# Fitting a minibinder to a mixed surface on PaaI

The target, the hydroxyphenylacetyl-CoA thioesterase PaaI from Hyphomicrobiales, poses a problem of mixed chemistry. Its site sets greasy side chains beside charged groups, amides and exposed backbone, so a binder must cover the nonpolar surface without stranding polar atoms. All structures and binding outcomes here come from computer prediction, not measurement.

Target sequence: MLAGDRVSHGLGIRLIDAGPGHASLGMAVREDMLNGFGTCHGGILFTLADTALSCACNSHNRRSVAHHCSIVFLRPGGLGQQLVATATERALNGRTGIYVVDIRDDLGQTVGEFFGHSRIIEGQVVGTG

Starting binder, 73 residues: NNHLSLAGFGYLPLLAILMVYFNEYWKEYGKDPSKVDEILELAYKEFKENFGVDPPEEMMEDAREIAYAKAAQ

In silico complex, binder last:
Amino acid sequence: MLAGDRVSHGLGIRLIDAGPGHASLGMAVREDMLNGFGTCHGGILFTLADTALSCACNSHNRRSVAHHCSIVFLRPGGLGQQLVATATERALNGRTGIYVVDIRDDLGQTVGEFFGHSRIIEGQVVGTG
Amino acid sequence: NNHLSLAGFGYLPLLAILMVYFNEYWKEYGKDPSKVDEILELAYKEFKENFGVDPPEEMMEDAREIAYAKAAQ
């Protein structure tokens, strides 16, 4: 399970839209997500962005995993805000994909910038058979 | 229904792929809001063809919600 399926469900992360190499996901900031400063925990912001990257890089129906990711936190995510993470493919070169994820609040302000490198691990997203 | 984690993908990446199929047909059908259910059926069939399993009912419910939200824009 690469995208943290149960974690994403528990956090209320939802798909807004997807296309080849891109995906937009939403999440409301709940009280149980807050750090000691009363803002959304950075690890939860990371999970939201990582989930968006996973949706974007696998949108080509080629199983891909993130193998290096980083995030820059630019603004707090406030209680009750609706955060939107939008993942965009910057490059796909051989087996390596480069993705940027912008997390924005409901005022359109950037909460974080996430950068990730994906690797195609071969095969389709196919069940048995 | 956690069965959609098959092949190592989580629920949201699989739903994203289903919506990629929907959006291909959505464009082909001129983004006609009266065709949303028909287009969802086409996306369902393509998902089944590519993954060898049906999308679960919960996933189709989420896809329908996204599709109708898109059609209302």

Each variant is made from, and compared with, the best design so far, called the working design.

## The binder's N-terminal loop

With lysine in place of the binder's Leu4, predicted binding comes out stronger than for the starting design. Leucine has no lasting contact with the target, whereas lysine lies against the target's Asn61 and hydrogen-bonds to its backbone. The binder's Ile17 also reaches Asn61. A long chain tipped with a hydrogen-bond donor seems to suit this polar loop, and Lys4 enters the working design.

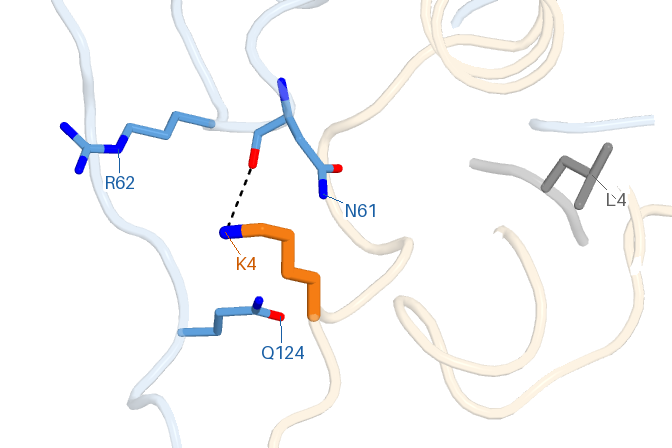
Lysine (new, orange) in place of Leu4 (old, gray, overlaid from the earlier binder), with the target's Asn61, Arg62 and Gln124 in blue. In every panel, a dashed line is a polar contact in that particular model; the text goes by what most predictions agree on, which may be fewer bonds.

For the variant with tyrosine in place of Phe9 and isoleucine in place of Met19, the modelled affinity improves. Tyrosine keeps the ring's contacts with the target's Asn58 and Arg63 and adds a hydrogen bond to the Arg63 backbone. On helix 1, methionine touches only the target's Leu15, while branched isoleucine also covers Asp17 and Ala18 of that strand. Either swap could be responsible, and both are carried forward.

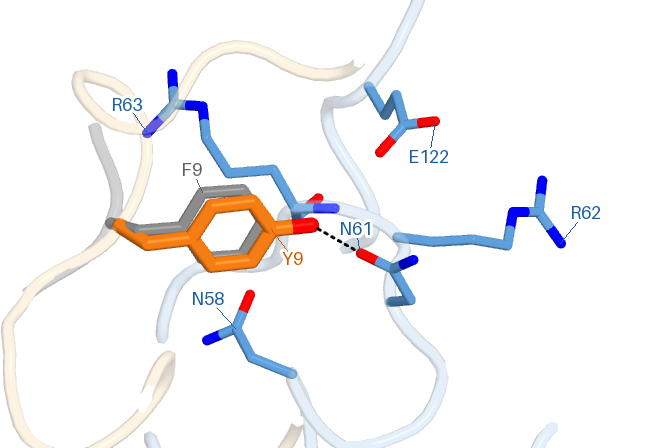
Tyrosine in place of Phe9, near the target's Asn58, Asn61 and Arg63.

## Helix 1 and the residues around it

Leucine in place of Pro13, methionine in place of Ile19 and isoleucine in place of Val20 send predicted binding sharply downward. Leu13 gives up the target's Ser54, Met19 gives up Asp17 and Ala18, and Ile20 gives up Pro20. The binder's Tyr9 also loses its backbone hydrogen bond to the target. Extra bulk may unseat the helix, though no single swap can be blamed.

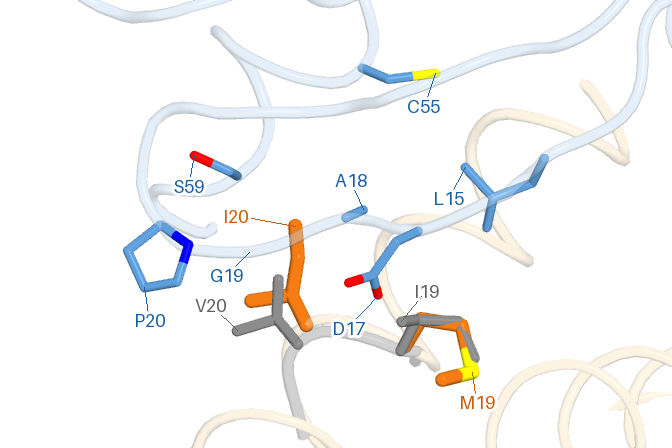
Isoleucine in place of Val20 and methionine in place of Ile19, beside the target's Leu15, Asp17, Ala18 and Pro20.

With phenylalanine in place of Gly8, tyrosine in place of Leu15 and methionine in place of Asn50, computed binding is far weaker than for the working design. The variant has no reliable placement on the target, so its contacts cannot be read. Beforehand, the binder's Gly8 hydrogen-bonds through its backbone to the target's Arg63, its Leu15 meets the target's own Leu15, and its Asn50 grazes the target's Asn61. The new rings may simply not fit.

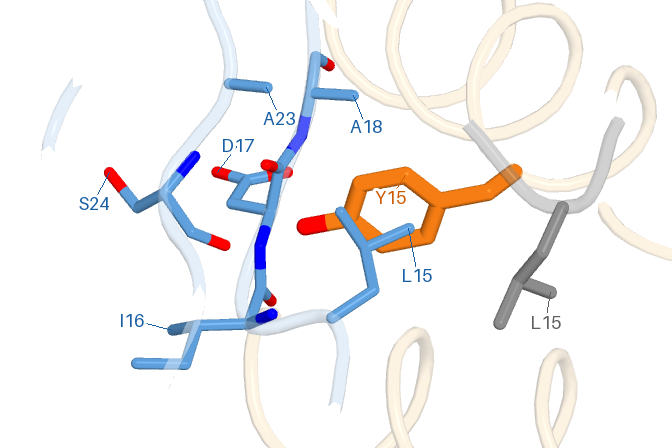
Tyrosine in place of the binder's Leu15, overlaid on the earlier complex near the target's Leu15, Ile16 and Asp17.

For tryptophan in place of Ala16 together with leucine in place of Ile66, the expected affinity declines steeply. Again no dependable complex emerges. Ala16 normally tucks against the target's Leu15 and Cys55, and Ile66 reaches the same leucine from helix 3. Replacing a methyl group with an indole is the more drastic change, which makes crowding a reasonable suspicion.

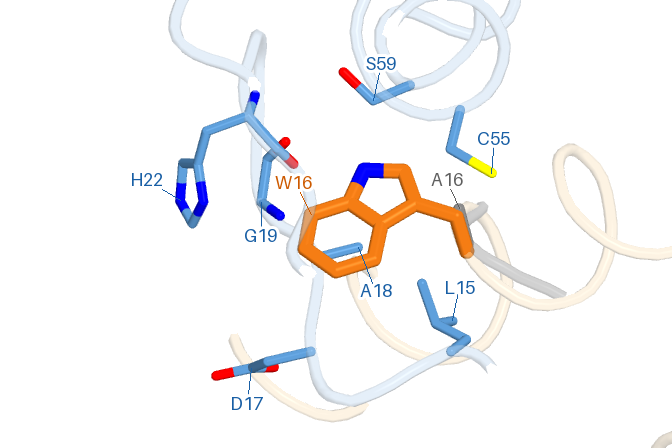
Tryptophan in place of Ala16, overlaid on the earlier complex near the target's Leu15, Ala18 and Cys55.

Phenylalanine in place of Tyr9, aspartate in place of Phe51 and glutamine in place of Glu58 move predicted binding in neither direction. The ring at position 9 keeps its packing but loses the hydrogen bond to the target's Arg63. Asp51 hydrogen-bonds to the target's Asn61, which phenylalanine only brushes, and the binder's position 58 stays out of contact. The binder shifts, and its Lys4 loses both Asn61 and a salt bridge that the working design makes with the target's Glu122. Gains and losses may cancel, and the swaps are not kept.

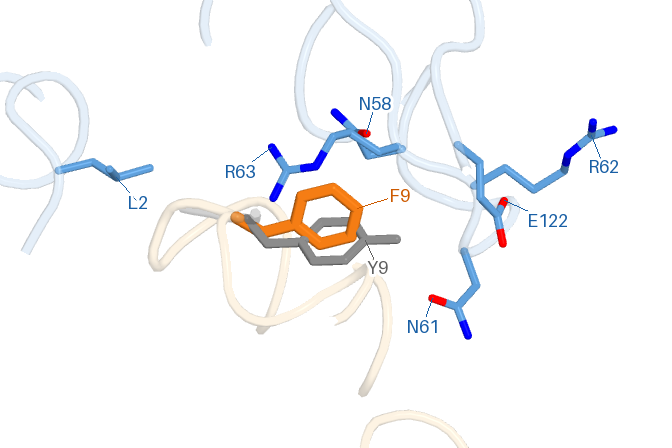
Phenylalanine in place of Tyr9, near the target's Asn58, Asn61 and Arg63.

With tyrosine in place of Pro13, phenylalanine in place of Leu15 and tryptophan in place of Ile66, modelled binding comes out much weaker. No trustworthy arrangement is found. The original proline rests against the target's Ser54, Cys55 and Asn58, while the other two residues share the target's Leu15. Rigid aromatic rings probably ask for more space than these aliphatic side chains occupy.

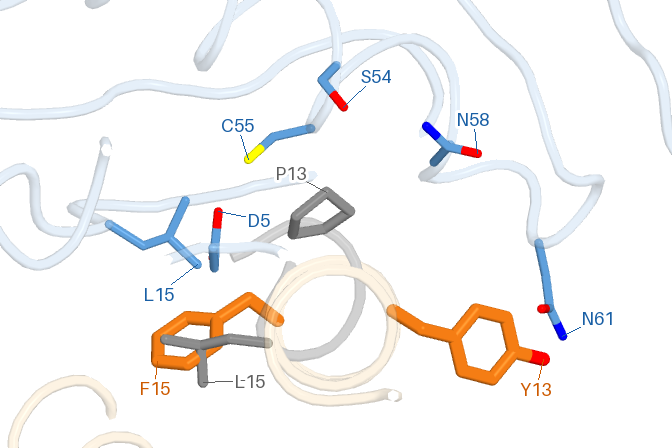
Tyrosine in place of Pro13 and phenylalanine in place of the binder's Leu15, overlaid on the earlier complex near the target's Leu15, Ser54 and Cys55.

For the variant with isoleucine in place of Ala16 and tyrosine in place of Asn23, the predicted affinity falls a long way. Its position on the target is uncertain. Asn23 normally hydrogen-bonds to the target's Asp17 and the backbone of Ala18, a short-range pairing that tyrosine is unlikely to reproduce. Position 16 also grows, so either swap could do the damage.

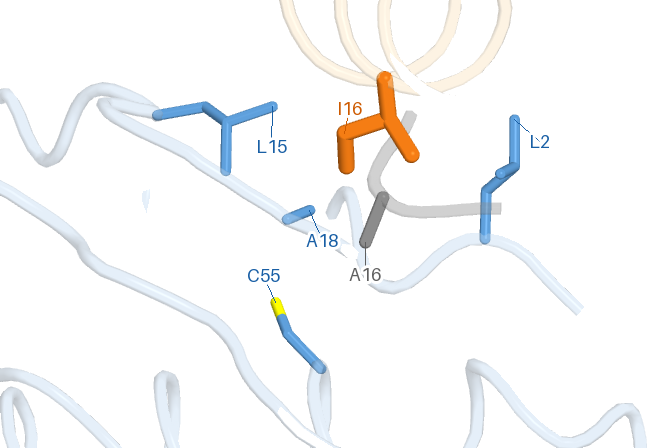
Isoleucine in place of Ala16, with the target's Leu15, Ala18 and Cys55.

Leucine in place of Ala16, alone, drives computed binding far downward. Alanine's contacts with the target's Leu15 and Cys55 give way to no convincing complex at all. Leucine is nonpolar like alanine, so size is the likely problem. The same limit could account for the tryptophan and isoleucine variants.

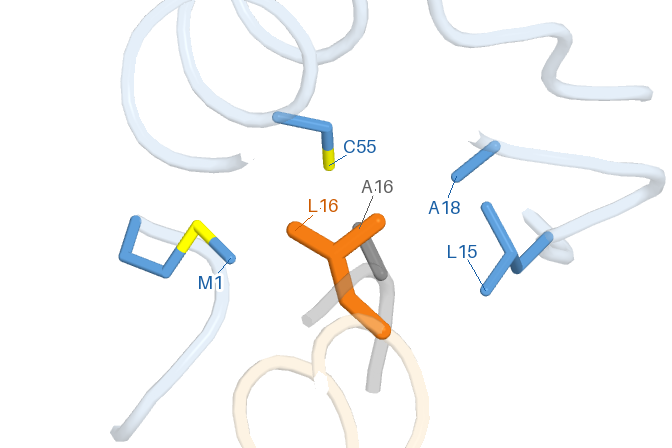
Leucine in place of Ala16, with the target's Leu15, Ala18 and Cys55.

With threonine in place of Ala16 and methionine in place of Ile19, predicted binding is weaker than for the working design. Threonine keeps the target's Cys55 but trades Leu15 for Ala18 and Ser59, and methionine again loses Asp17 and Ala18. The milder decline fits a size limit at position 16, although the two swaps cannot be separated.

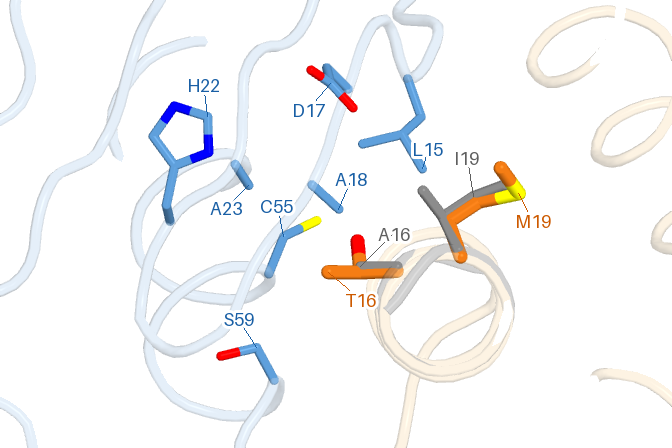
Threonine in place of Ala16 and methionine in place of Ile19, near the target's Leu15, Ala18, Cys55 and Ser59.

## Helix 3

For lysine in place of Tyr68, the modelled affinity holds steady. Neither side chain makes a lasting contact with the target, which probably explains why exchanging a ring for a charge matters so little. Tyr68 stays.

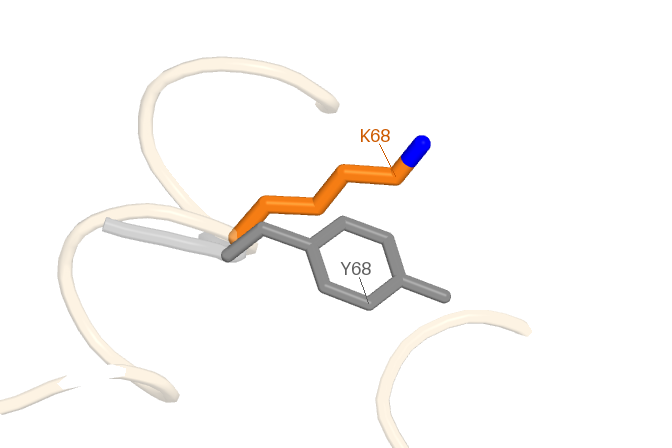
Lysine in place of Tyr68, with no target residue near enough to draw.

Alanine in place of the binder's Glu61 leaves predicted binding about level. This position is also out of contact before and after. The binder's Ile19 slips off the target's Asp17 at no evident cost, and the working design is unchanged.

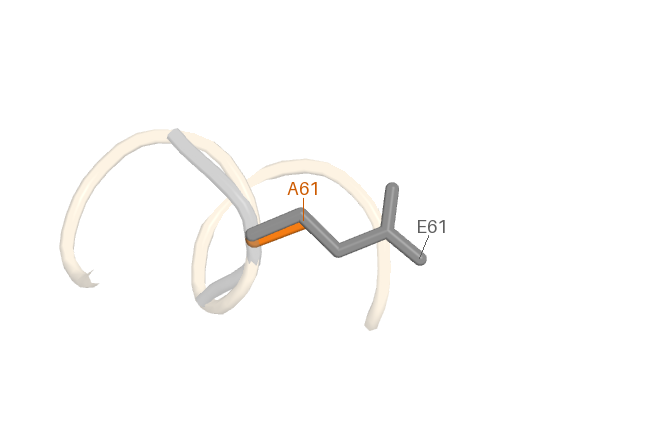
Alanine in place of the binder's Glu61, with no target residue close by.

## Position 13 and the rim of the interface

With threonine in place of Pro13, computed binding comes out about equal to the working design. Proline lies against the target's Ser54, Cys55 and Asn58. Threonine keeps Asn58 and hydrogen-bonds to Ser54, while the binder's Pro56 picks up the target's Leu2. A compact polar residue can apparently trade packing for a hydrogen bond here, but with no gain, proline remains.

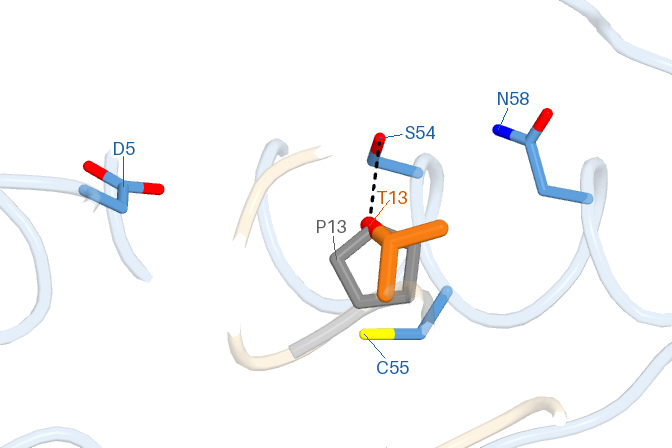
Threonine in place of Pro13, facing the target's Ser54, Cys55 and Asn58.

For arginine in place of both Gly8 and Pro13, the expected affinity declines. Where glycine makes a backbone hydrogen bond to the target's Arg63, Arg8 brings a like charge close, which is probably repulsive. Arg13 retains only Ser54 of proline's partners, and the binder's Lys4 loses the target's Asn61 and Glu122.

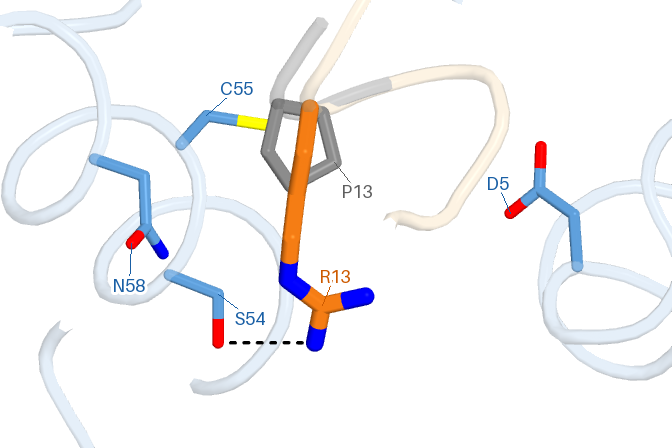
Arginine in place of Pro13, near the target's Asp5, Ser54, Cys55 and Asn58.

Asparagine in place of both Tyr9 and Pro13, with arginine in place of Lys70, takes predicted binding downward. Asn9 abandons the target's Asn58 and Arg63 and only skims its Leu2. Asn13 hydrogen-bonds to the target's Ser54 and the Cys55 backbone, and Arg70 preserves the salt bridge to its Asp17. The binder's Lys4 lets go of the target's Asn61. Losing the ring is a plausible cause, though it is not tested alone.

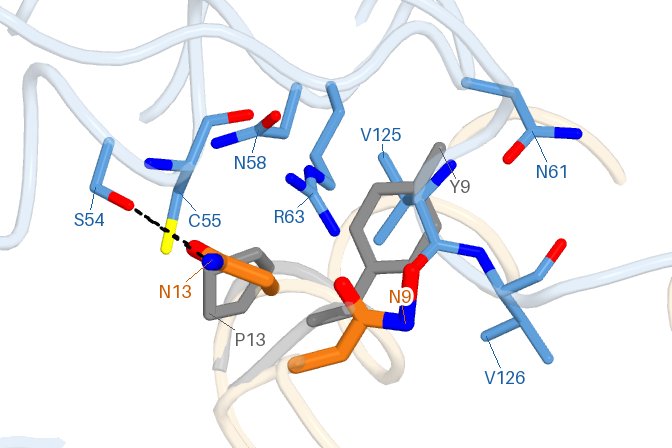
Asparagine in place of Tyr9 and Pro13, near the target's Ser54, Cys55, Asn58 and Arg63.

With phenylalanine in place of Asn50, on helix 2, modelled binding comes out weaker. The ring settles against the target's Asn61, which asparagine hardly reaches, but the binder's Lys4 loses its hold on Asn61 and Glu122. The new nonpolar contact seems to come at the expense of more useful polar ones.

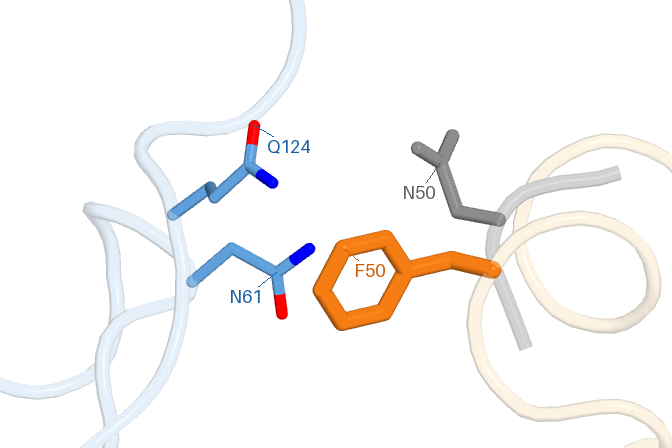
Phenylalanine in place of Asn50, beside the target's Asn61 and Gln124.

For the variant with histidine in place of Asn2, alanine in place of Leu6 and phenylalanine in place of Tyr21, the predicted affinity improves. The binder's positions 2 and 6 have no lasting target contact before or after. Phe21 gives up tyrosine's hydrogen bond to the target's Asn61 and only brushes it, and the binder's Ala16 loses the target's Leu15. These contacts do not explain the gain. All three swaps are kept.

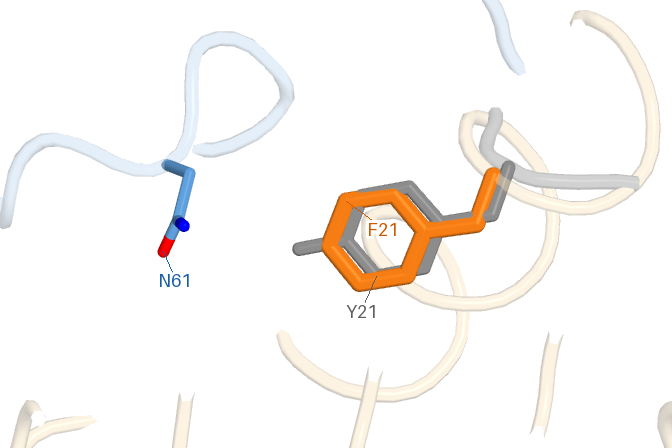
Phenylalanine in place of Tyr21, near the target's Asn61.

## The assembled interface

This last variant is the best overall. It carries His2, Lys4, Ala6, Tyr9, Ile19 and Phe21, and is predicted to bind far more strongly than the starting design, with a confidently modelled interface.

Final sequence: NHHKSAAGYGYLPLLAILIVFFNEYWKEYGKDPSKVDEILELAYKEFKENFGVDPPEEMMEDAREIAYAKAAQ

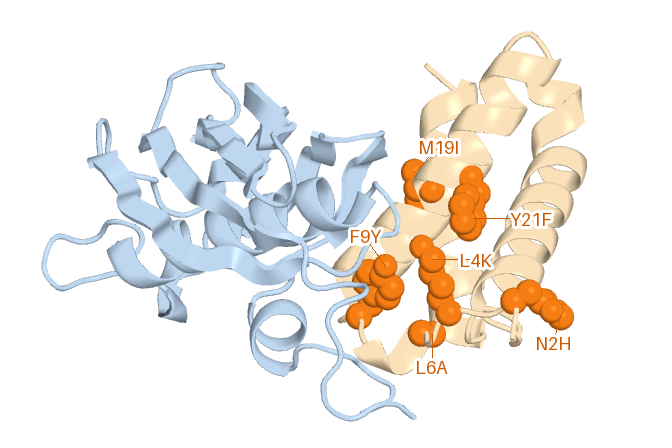
The whole final complex, with the target pale blue, the binder pale orange and the side chains that differ from the start as orange spheres.

## What this target wants from a binder

Along the target's loops, the predictions favor hydrogen bonding backed by packing. The binder's Lys4 engages the target's Asn61 and Glu122, Gly8 bonds to Arg63, and Asn50 bonds to Asn61. An aromatic ring at binder position 9 covers the target's Asn58 and Arg63, and as tyrosine it also bonds to the backbone from Asn61 to Arg63.

On helix 1, they favor close fit: proline or threonine at position 13, alanine at 16, and the aliphatic Leu12, Leu15, Ile19 and Val20. Ile66 helps cover the target's Leu15, while the binder's Asn23 and Lys70 satisfy the target's Asp17.

The clearest things to avoid, each tested alone, are leucine-sized bulk at position 16 and phenylalanine at 50. Combined swaps also caution against large side chains at 8, 13 and 15, losing the ring at 9, and positive charge beside the target's Arg63. The binder's positions 61 and 68 tolerate the swaps tried, with no predicted gain.